Nanobody variants against a halobacterial ferredoxin subunit

The target, a Halobacteria ferredoxin subunit of nitrite reductase or a ring-hydroxylating dioxygenase (possibly just one domain): MSEKQKHFVTTADELDDGEHVIVDIKEREIAVFNLDGDYYGLLNYCTHQGGPACEGRLTGELTEDEDGELSYERDGEFVCCPWHGWEFDIKSGHNLARSNEYRVPTYEVVEEGGDLYVTL

The starting binder, a 123-residue nanobody: QLQLVESGGGLVQAGGSLRLSCTASGFEMLAGWFRQGPGKEREFVASILRRSGTTNYADSVKGRFTISRDNAKNTLYLQMNSLKSEDTAVYYCAAGNYIVVNPSTLLNKMAYWGKGTRVTVSS

Modelled complex:
Amino acid sequence: MSEKQKHFVTTADELDDGEHVIVDIKEREIAVFNLDGDYYGLLNYCTHQGGPACEGRLTGELTEDEDGELSYERDGEFVCCPWHGWEFDIKSGHNLARSNEYRVPTYEVVEEGGDLYVTL
Amino acid sequence: QLQLVESGGGLVQAGGSLRLSCTASGFEMLAGWFRQGPGKEREFVASILRRSGTTNYADSVKGRFTISRDNAKNTLYLQMNSLKSEDTAVYYCAAGNYIVVNPSTLLNKMAYWGKGTRVTVSS
């Protein structure tokens, strides 16, 4: 069993709010997102058929209130896999439509001295 | 949605120099140059990060080519010196948000590409 270690991603000033970058670490493709100054890491592997989970658009979620009125919320907090359109919550890795059944692995991202690291 | 337009290609004699430019409406985190010679696969030439300016070069061009960028003008440059006949190719500007240890994987991961500019090096 390997202990988790920090792996350099890029400098924090390279990654603006609403952007993400994909890096190879230990033969895994890991997407690192900046959402409002907080950083999140997801495996770039869709639980549906192994597609590139984090290479699609950043999206929000459509919600319906009790009167049937639709609203679009959390814009930019989900990433769409481009193969079949599955959407994953960037903060938790859970699938939007099937949260209890499907989750993409998440990784802790830390900022130290102006540099970003993923632990794994 | 990002549009990349190359310029500066042409005919040049071996040993000569040429400067390519690529303009865009904006650049992603990584920008670079690729090339495709006659009958060959498209290959990596050089890349540069948006802010740190960290560069990477293919071994075949190291010491002869210099990539640079002017972020204020959204322009990427490739200065090509000591040109050889094997540098004859269509040169492509590309941009993306994929950072890798091995630049050979970038070919399949760059999100935006220009249409290319032709460079012909005569012997």

The site combines an acidic patch (target D13, E14, D16 and E19) with a strand running through target H20, V21, I22, V23 and D24. Target V9, E29 and E55 lie nearby. Residues are numbered sequentially along each chain, not by an antibody scheme, and CDR1 to CDR3 are the nanobody's binding loops. Every structure and every effect on binding here is computed, not measured.

Each variant edits the binder and is compared with the parent, the best design so far.

1. In CDR2, R51 grips target D13 and E14 and forms a salt bridge with D16. In CDR3, Y98 lies against target I22 and hydrogen-bonds to E29. If R51N+Y98K were built, would it beat the parent? Probably not; it is predicted to fall short. No reliable binding pose emerges. Losing either the salt bridge or the aromatic ring could be responsible.

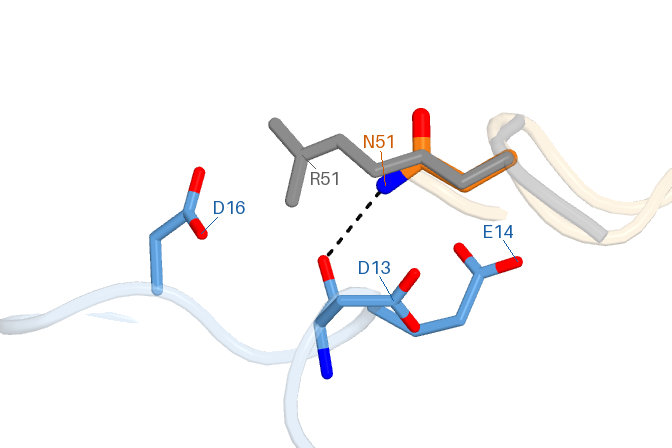
R51N beside target D13, E14 and D16, with the old side chain gray, the new one orange and target residues blue. The close-ups each come from a single predicted structure, whose polar contacts are dashed; the text follows the consensus of the predictions, so the two can differ.

2. Does R51G+N97Q weaken or strengthen binding? R51 holds the acidic patch, while N97 in CDR3 hydrogen-bonds to the backbone of target H20 and I22. The pair weakens predicted binding, and the nanobody's placement becomes uncertain. Glycine removes the charged side chain and glutamine may overreach a short hydrogen bond, but their effects cannot be separated.

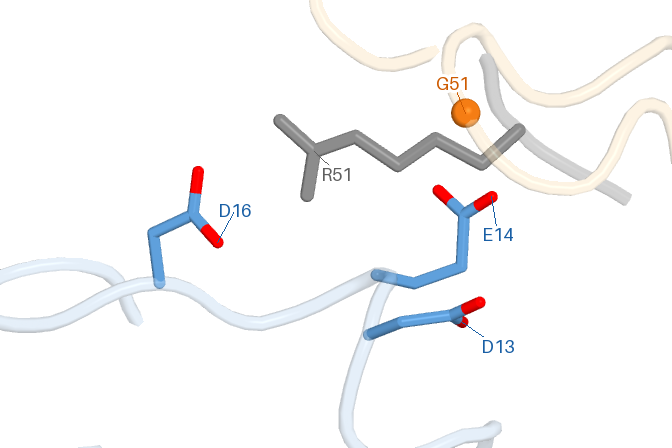
R51G with target D13, E14 and D16.

3. M29 in CDR1 rests against target E14, L15 and V21. True or false: M29I would outperform the parent. True, and by a wide predicted margin. I29 touches target E14 and V21 and adds no partner, so the contacts alone do not explain the gain. A compact, branched side chain may fit here with less loss of freedom than flexible methionine. M29I is carried forward.

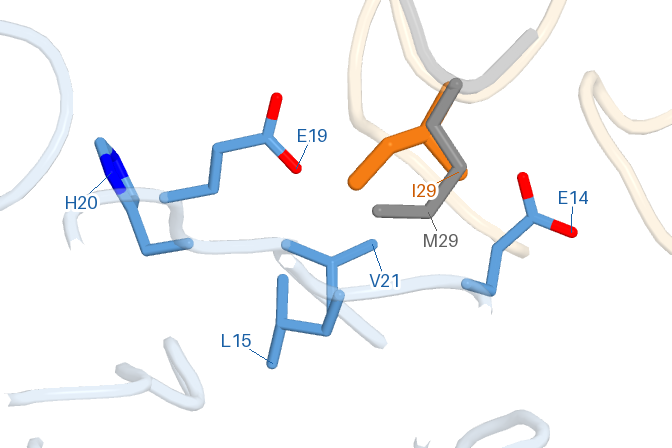
M29I among target E14, L15, E19, H20 and V21.

4. I99 in CDR3 sits against target V21 and pairs its backbone with that of I22. Would an I99M variant bind better than the parent? Probably not; it is expected to do worse. M99 keeps both contacts and also reaches target V23. The extra reach may not repay the loss of isoleucine's branching, which suits an extended backbone.

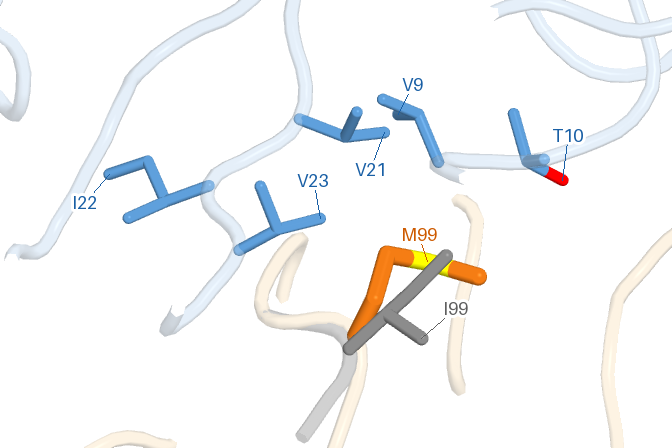
I99M near target V9, V21, I22 and V23.

5. A31, at the end of CDR1, has no lasting target contact. In this parent, Y98 touches target I22, E29 and E55 and hydrogen-bonds to E29, N44 and E55. Does A31M+Y98W weaken or strengthen binding? It strengthens it in the prediction. W98 covers the same three residues without the hydrogen bonds, and binder V100 and V101 now engage target D24. The broader ring may pack better, or M31 may support the loops from within; neither is tested alone. Both edits join the parent.

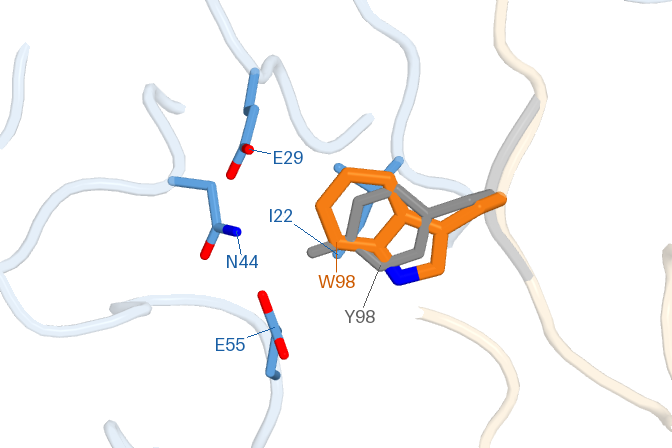
Y98W with target I22, E29, N44 and E55.

6. N97 bonds to the backbone of target H20 and I22, and farther along CDR3 the backbone of V101 bonds to target D24. True or false: N97Y+V101H would outperform the parent. False; its predicted binding is far weaker. Y97 keeps the backbone pairing and leans on target I22 but loses the H20 bond, while H101 makes no stable contact. Either lost hydrogen bond could matter.

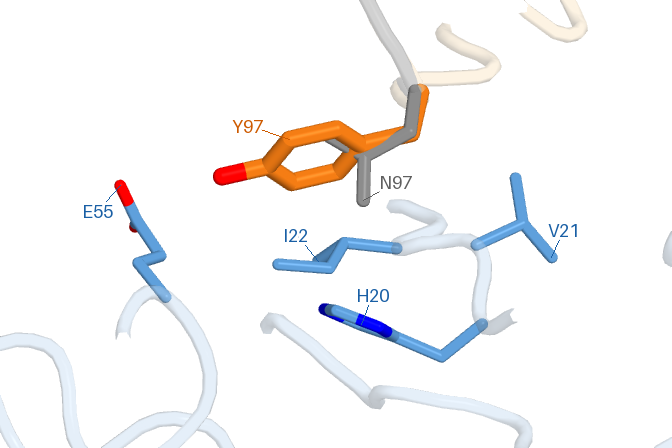
N97Y beside target H20, V21, I22 and E55.

7. R50 in CDR2 hydrogen-bonds to target E14 and forms salt bridges with E14 and E19. If R50N were built, would it beat the parent? Probably not; it is predicted to fall far short. The complex no longer has a trustworthy pose. Asparagine is short and neutral, so it probably cannot stand in for a long cation between two carboxylates.

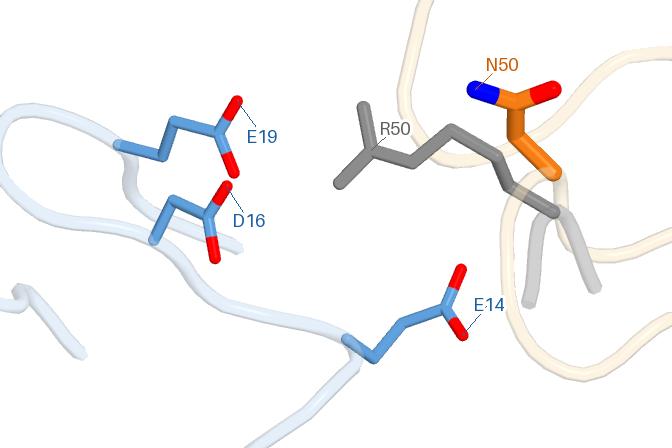
R50N with target E14, D16 and E19.

8. Also in CDR2, L49 grazes target T10 and E14, and the backbone of S52 bonds to target E14. Does L49V+S52D weaken or strengthen binding? It sharply weakens modelled binding. V49 settles against target E14, and D52 keeps the backbone bond but puts a negative charge beside that same glutamate. Binder V100 and V101 also let go of target D24. Repulsion is a plausible cause, though L49V may contribute.

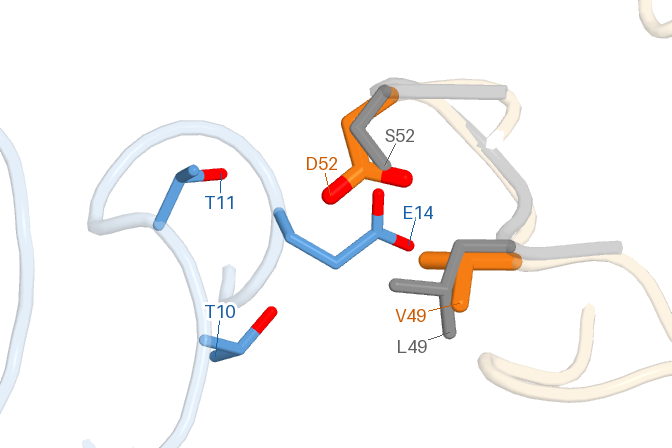
L49V+S52D near target T10, T11 and E14.

9. R51 engages target D13, E14 and D16, and K109, late in CDR3, forms a salt bridge with target E29. True or false: R51K+K109G would outperform the parent. False; it is expected to underperform badly. K51 reproduces the arginine's contacts, but G109 loses touch with the target. Binder R50 trades its salt bridge with target E14 for one with D16, and the contacts with target D24 vanish. Lost charge and a looser CDR3 may explain this, although R51K cannot be cleared.

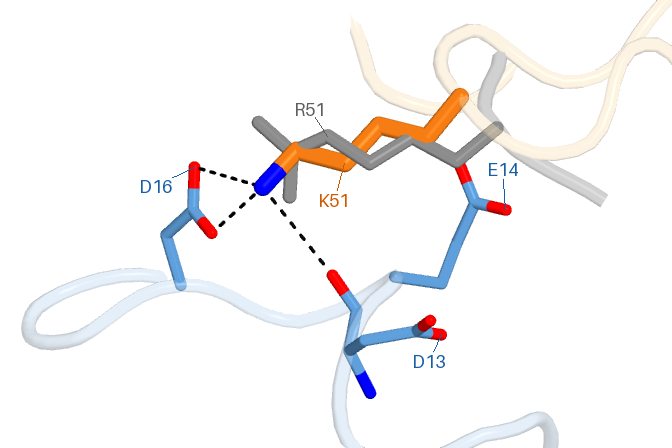
R51K beside target D13, E14 and D16.

10. V100 in CDR3 rests against target D24. Would a V100H variant bind better than the parent? Most likely yes, according to the prediction. H100 lies against target V9 and hydrogen-bonds to its backbone, while binder I99 gains contact with target V9 and V23. Binder V101 loses its bond to target D24, and binder K109 switches from target E29 to E55. A ring that can both pack and hydrogen-bond seems to tie the loop to a second target strand. V100H is carried forward.

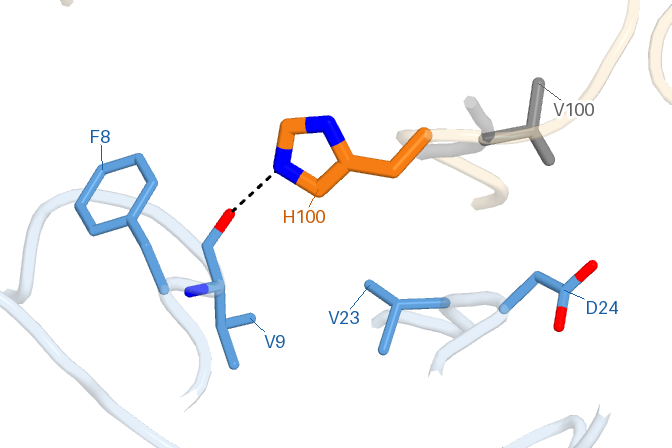
V100H among target F8, V9, V23 and D24.

11. L49 makes only glancing contact with target T10 and E14. Does L49D weaken or strengthen binding? It greatly weakens predicted binding, leaving no dependable pose. Even from the edge of the interface, a carboxylate may be repelled by the acidic patch. Removing leucine could also unsettle CDR2.

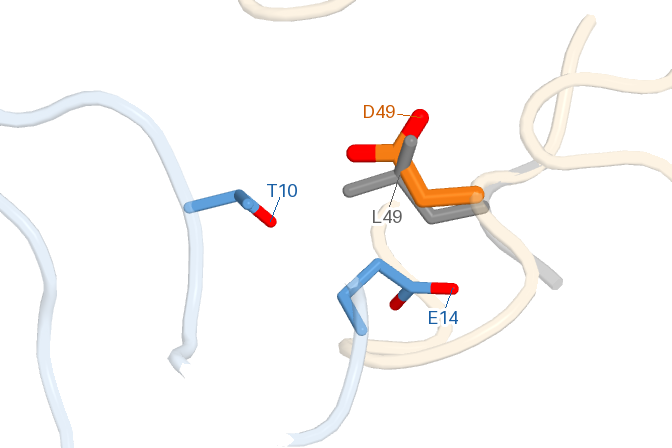
L49D laid onto the parent's pose, with target T10 and E14.

12. I99 now touches target V9, V21 and V23 and pairs with the backbone of I22. True or false: I99W would outperform the parent. False; it is predicted to underperform. W99 keeps the pairing and the V23 contact and bonds to the backbone of target V9, but it no longer rests on V9 or V21. Binder H100 loses its own hold on target V9, which suggests that the bulky ring displaces its neighbor.

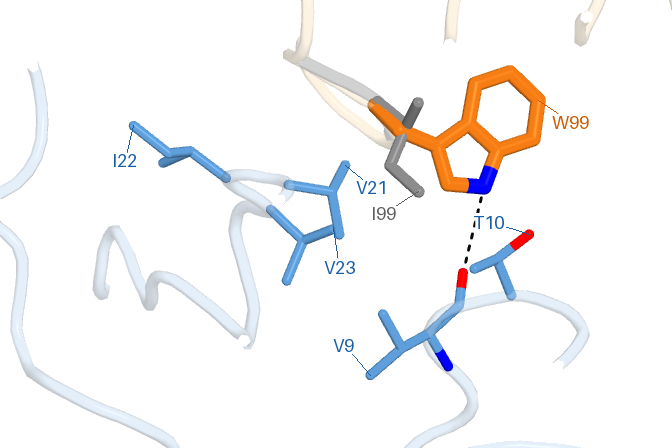
I99W near target V9, V21, I22 and V23.

13. S52 bonds through its backbone to target E14, and H100 holds target V9. If S52T+H100R were built, would it beat the parent? Probably not; its computed binding falls far short. The pose is too uncertain to assign contacts. Threonine's branch might crowd the CDR2 turn, or arginine might fit poorly where the ring sat.

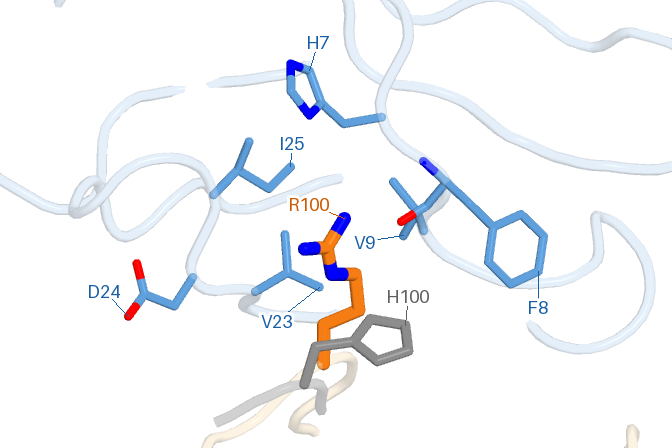
H100R laid onto the parent's pose, near target F8, V9, V23 and D24.

14. R50 bridges target E14 and E19, and N97 bonds to the backbone of target H20 and I22. Does R50T+N97M weaken or strengthen binding? It weakens it severely in the model. T50 only brushes target E14, although binder R51 takes up a salt bridge with target E19. M97 keeps the backbone pairing and touches target H20, I22 and E55, but loses the H20 hydrogen bond. Packing against target V9 also disappears. The new contacts apparently cannot replace the old ones, and either edit may be at fault.

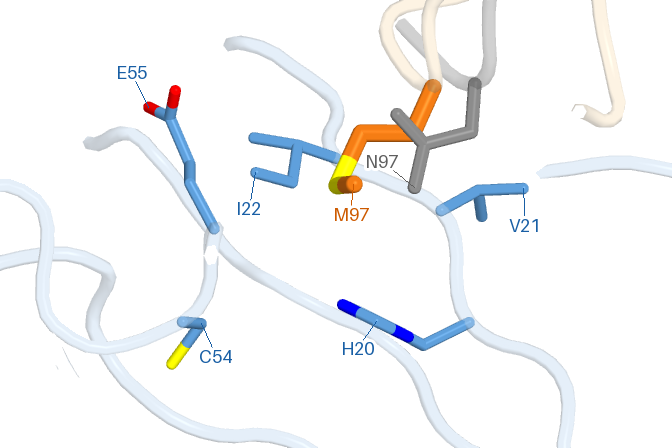
N97M with target H20, V21, I22, C54 and E55.

15. S52 meets target E14 only through its own backbone. True or false: S52Q would outperform the parent. False; the two are predicted to roughly tie. Q52 keeps that bond, touches target T11 and adds hydrogen bonds to T11 and D13. Such bonds may only repay the cost of shedding water and ordering a longer side chain. The parent keeps S52.

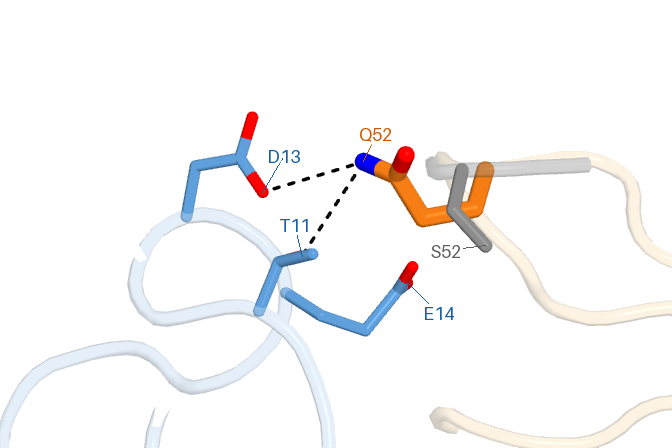
S52Q beside target T11, D13 and E14.

16. In the parent carrying H100, R50 still forms salt bridges with target E14 and E19. Would an R50N variant beat this parent? Probably not; it is expected to fall short, though by less than in variant 7. N50 retains only its backbone bond to target E14. Binder R51 gains a salt bridge with target E19 while releasing D13, which may partly cover the loss.

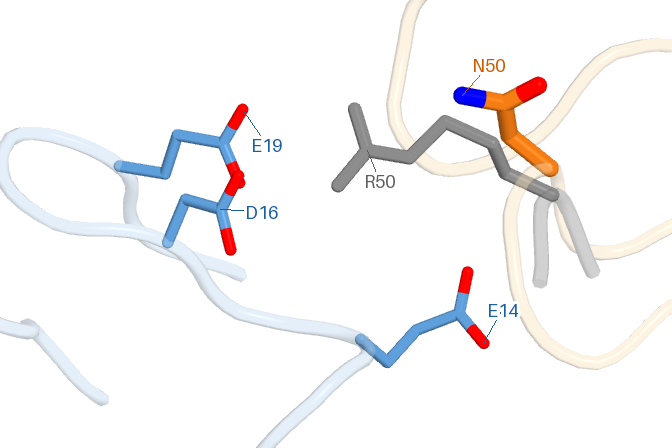
R50N near target E14, D16 and E19.

17. I29 in CDR1 rests on target V21. Does I29Y weaken or strengthen binding? It weakens predicted binding by a large margin. The nanobody adopts a different pose, with Y29 against target I22 and E29 and hydrogen-bonded to D24. The ring is probably too large for the space isoleucine fills.

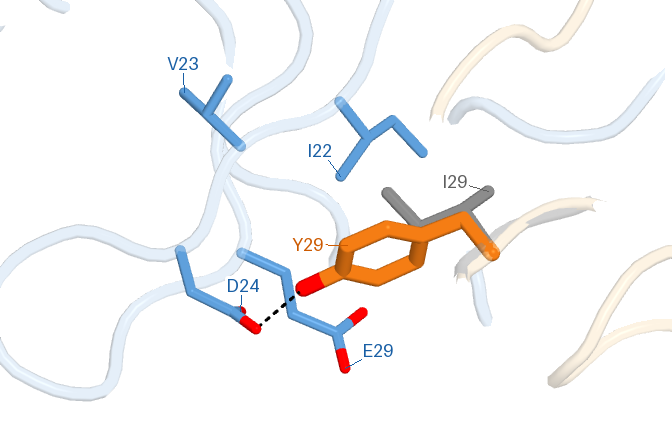
I29Y with the parent laid onto the new pose, beside target I22, V23, D24 and E29.

The best design overall carries M29I+A31M+Y98W+V100H. Its interface is confidently modelled, and it is predicted to bind far better than the starting nanobody.

Its sequence: QLQLVESGGGLVQAGGSLRLSCTASGFEILMGWFRQGPGKEREFVASILRRSGTTNYADSVKGRFTISRDNAKNTLYLQMNSLKSEDTAVYYCAAGNWIHVNPSTLLNKMAYWGKGTRVTVSS

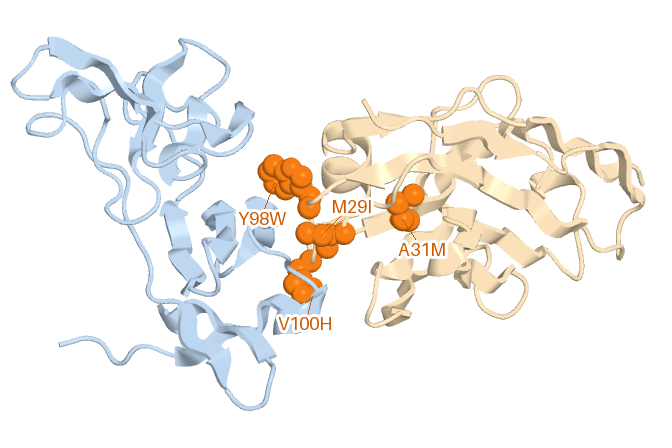
The whole final complex, with the target pale blue, the binder pale orange and the side chains that differ from the start as orange spheres.

At the acidic patch, the predictions favor a positively charged CDR2. Binder R50 reaches target E14 and E19, and binder R51 reaches target D16. The case is firmest for R50, since R51 is only ever edited alongside another position. Binder position 52 works through its backbone and accepts serine or glutamine.

Along the target strand, the predictions favor backbone pairing with close-fitting side chains. Isoleucine suits binder positions 29 and 99, both against target V21, and binder N97 supplies a short polar link to the backbone of target H20. Histidine at binder position 100 extends the interface to target V9. Tryptophan at 98, favored together with M31, covers target I22, E29 and E55, while binder K109 offers those glutamates a positive charge.

The predictions argue against acidic residues in CDR2 near target E14, short neutral replacements for R50, large rings at 29 or 99, and methionine at 99. Paired edits also suggest caution in replacing R51, N97 or K109. On this target, an added contact is seldom predicted to pay if it costs a salt bridge or a snug fit.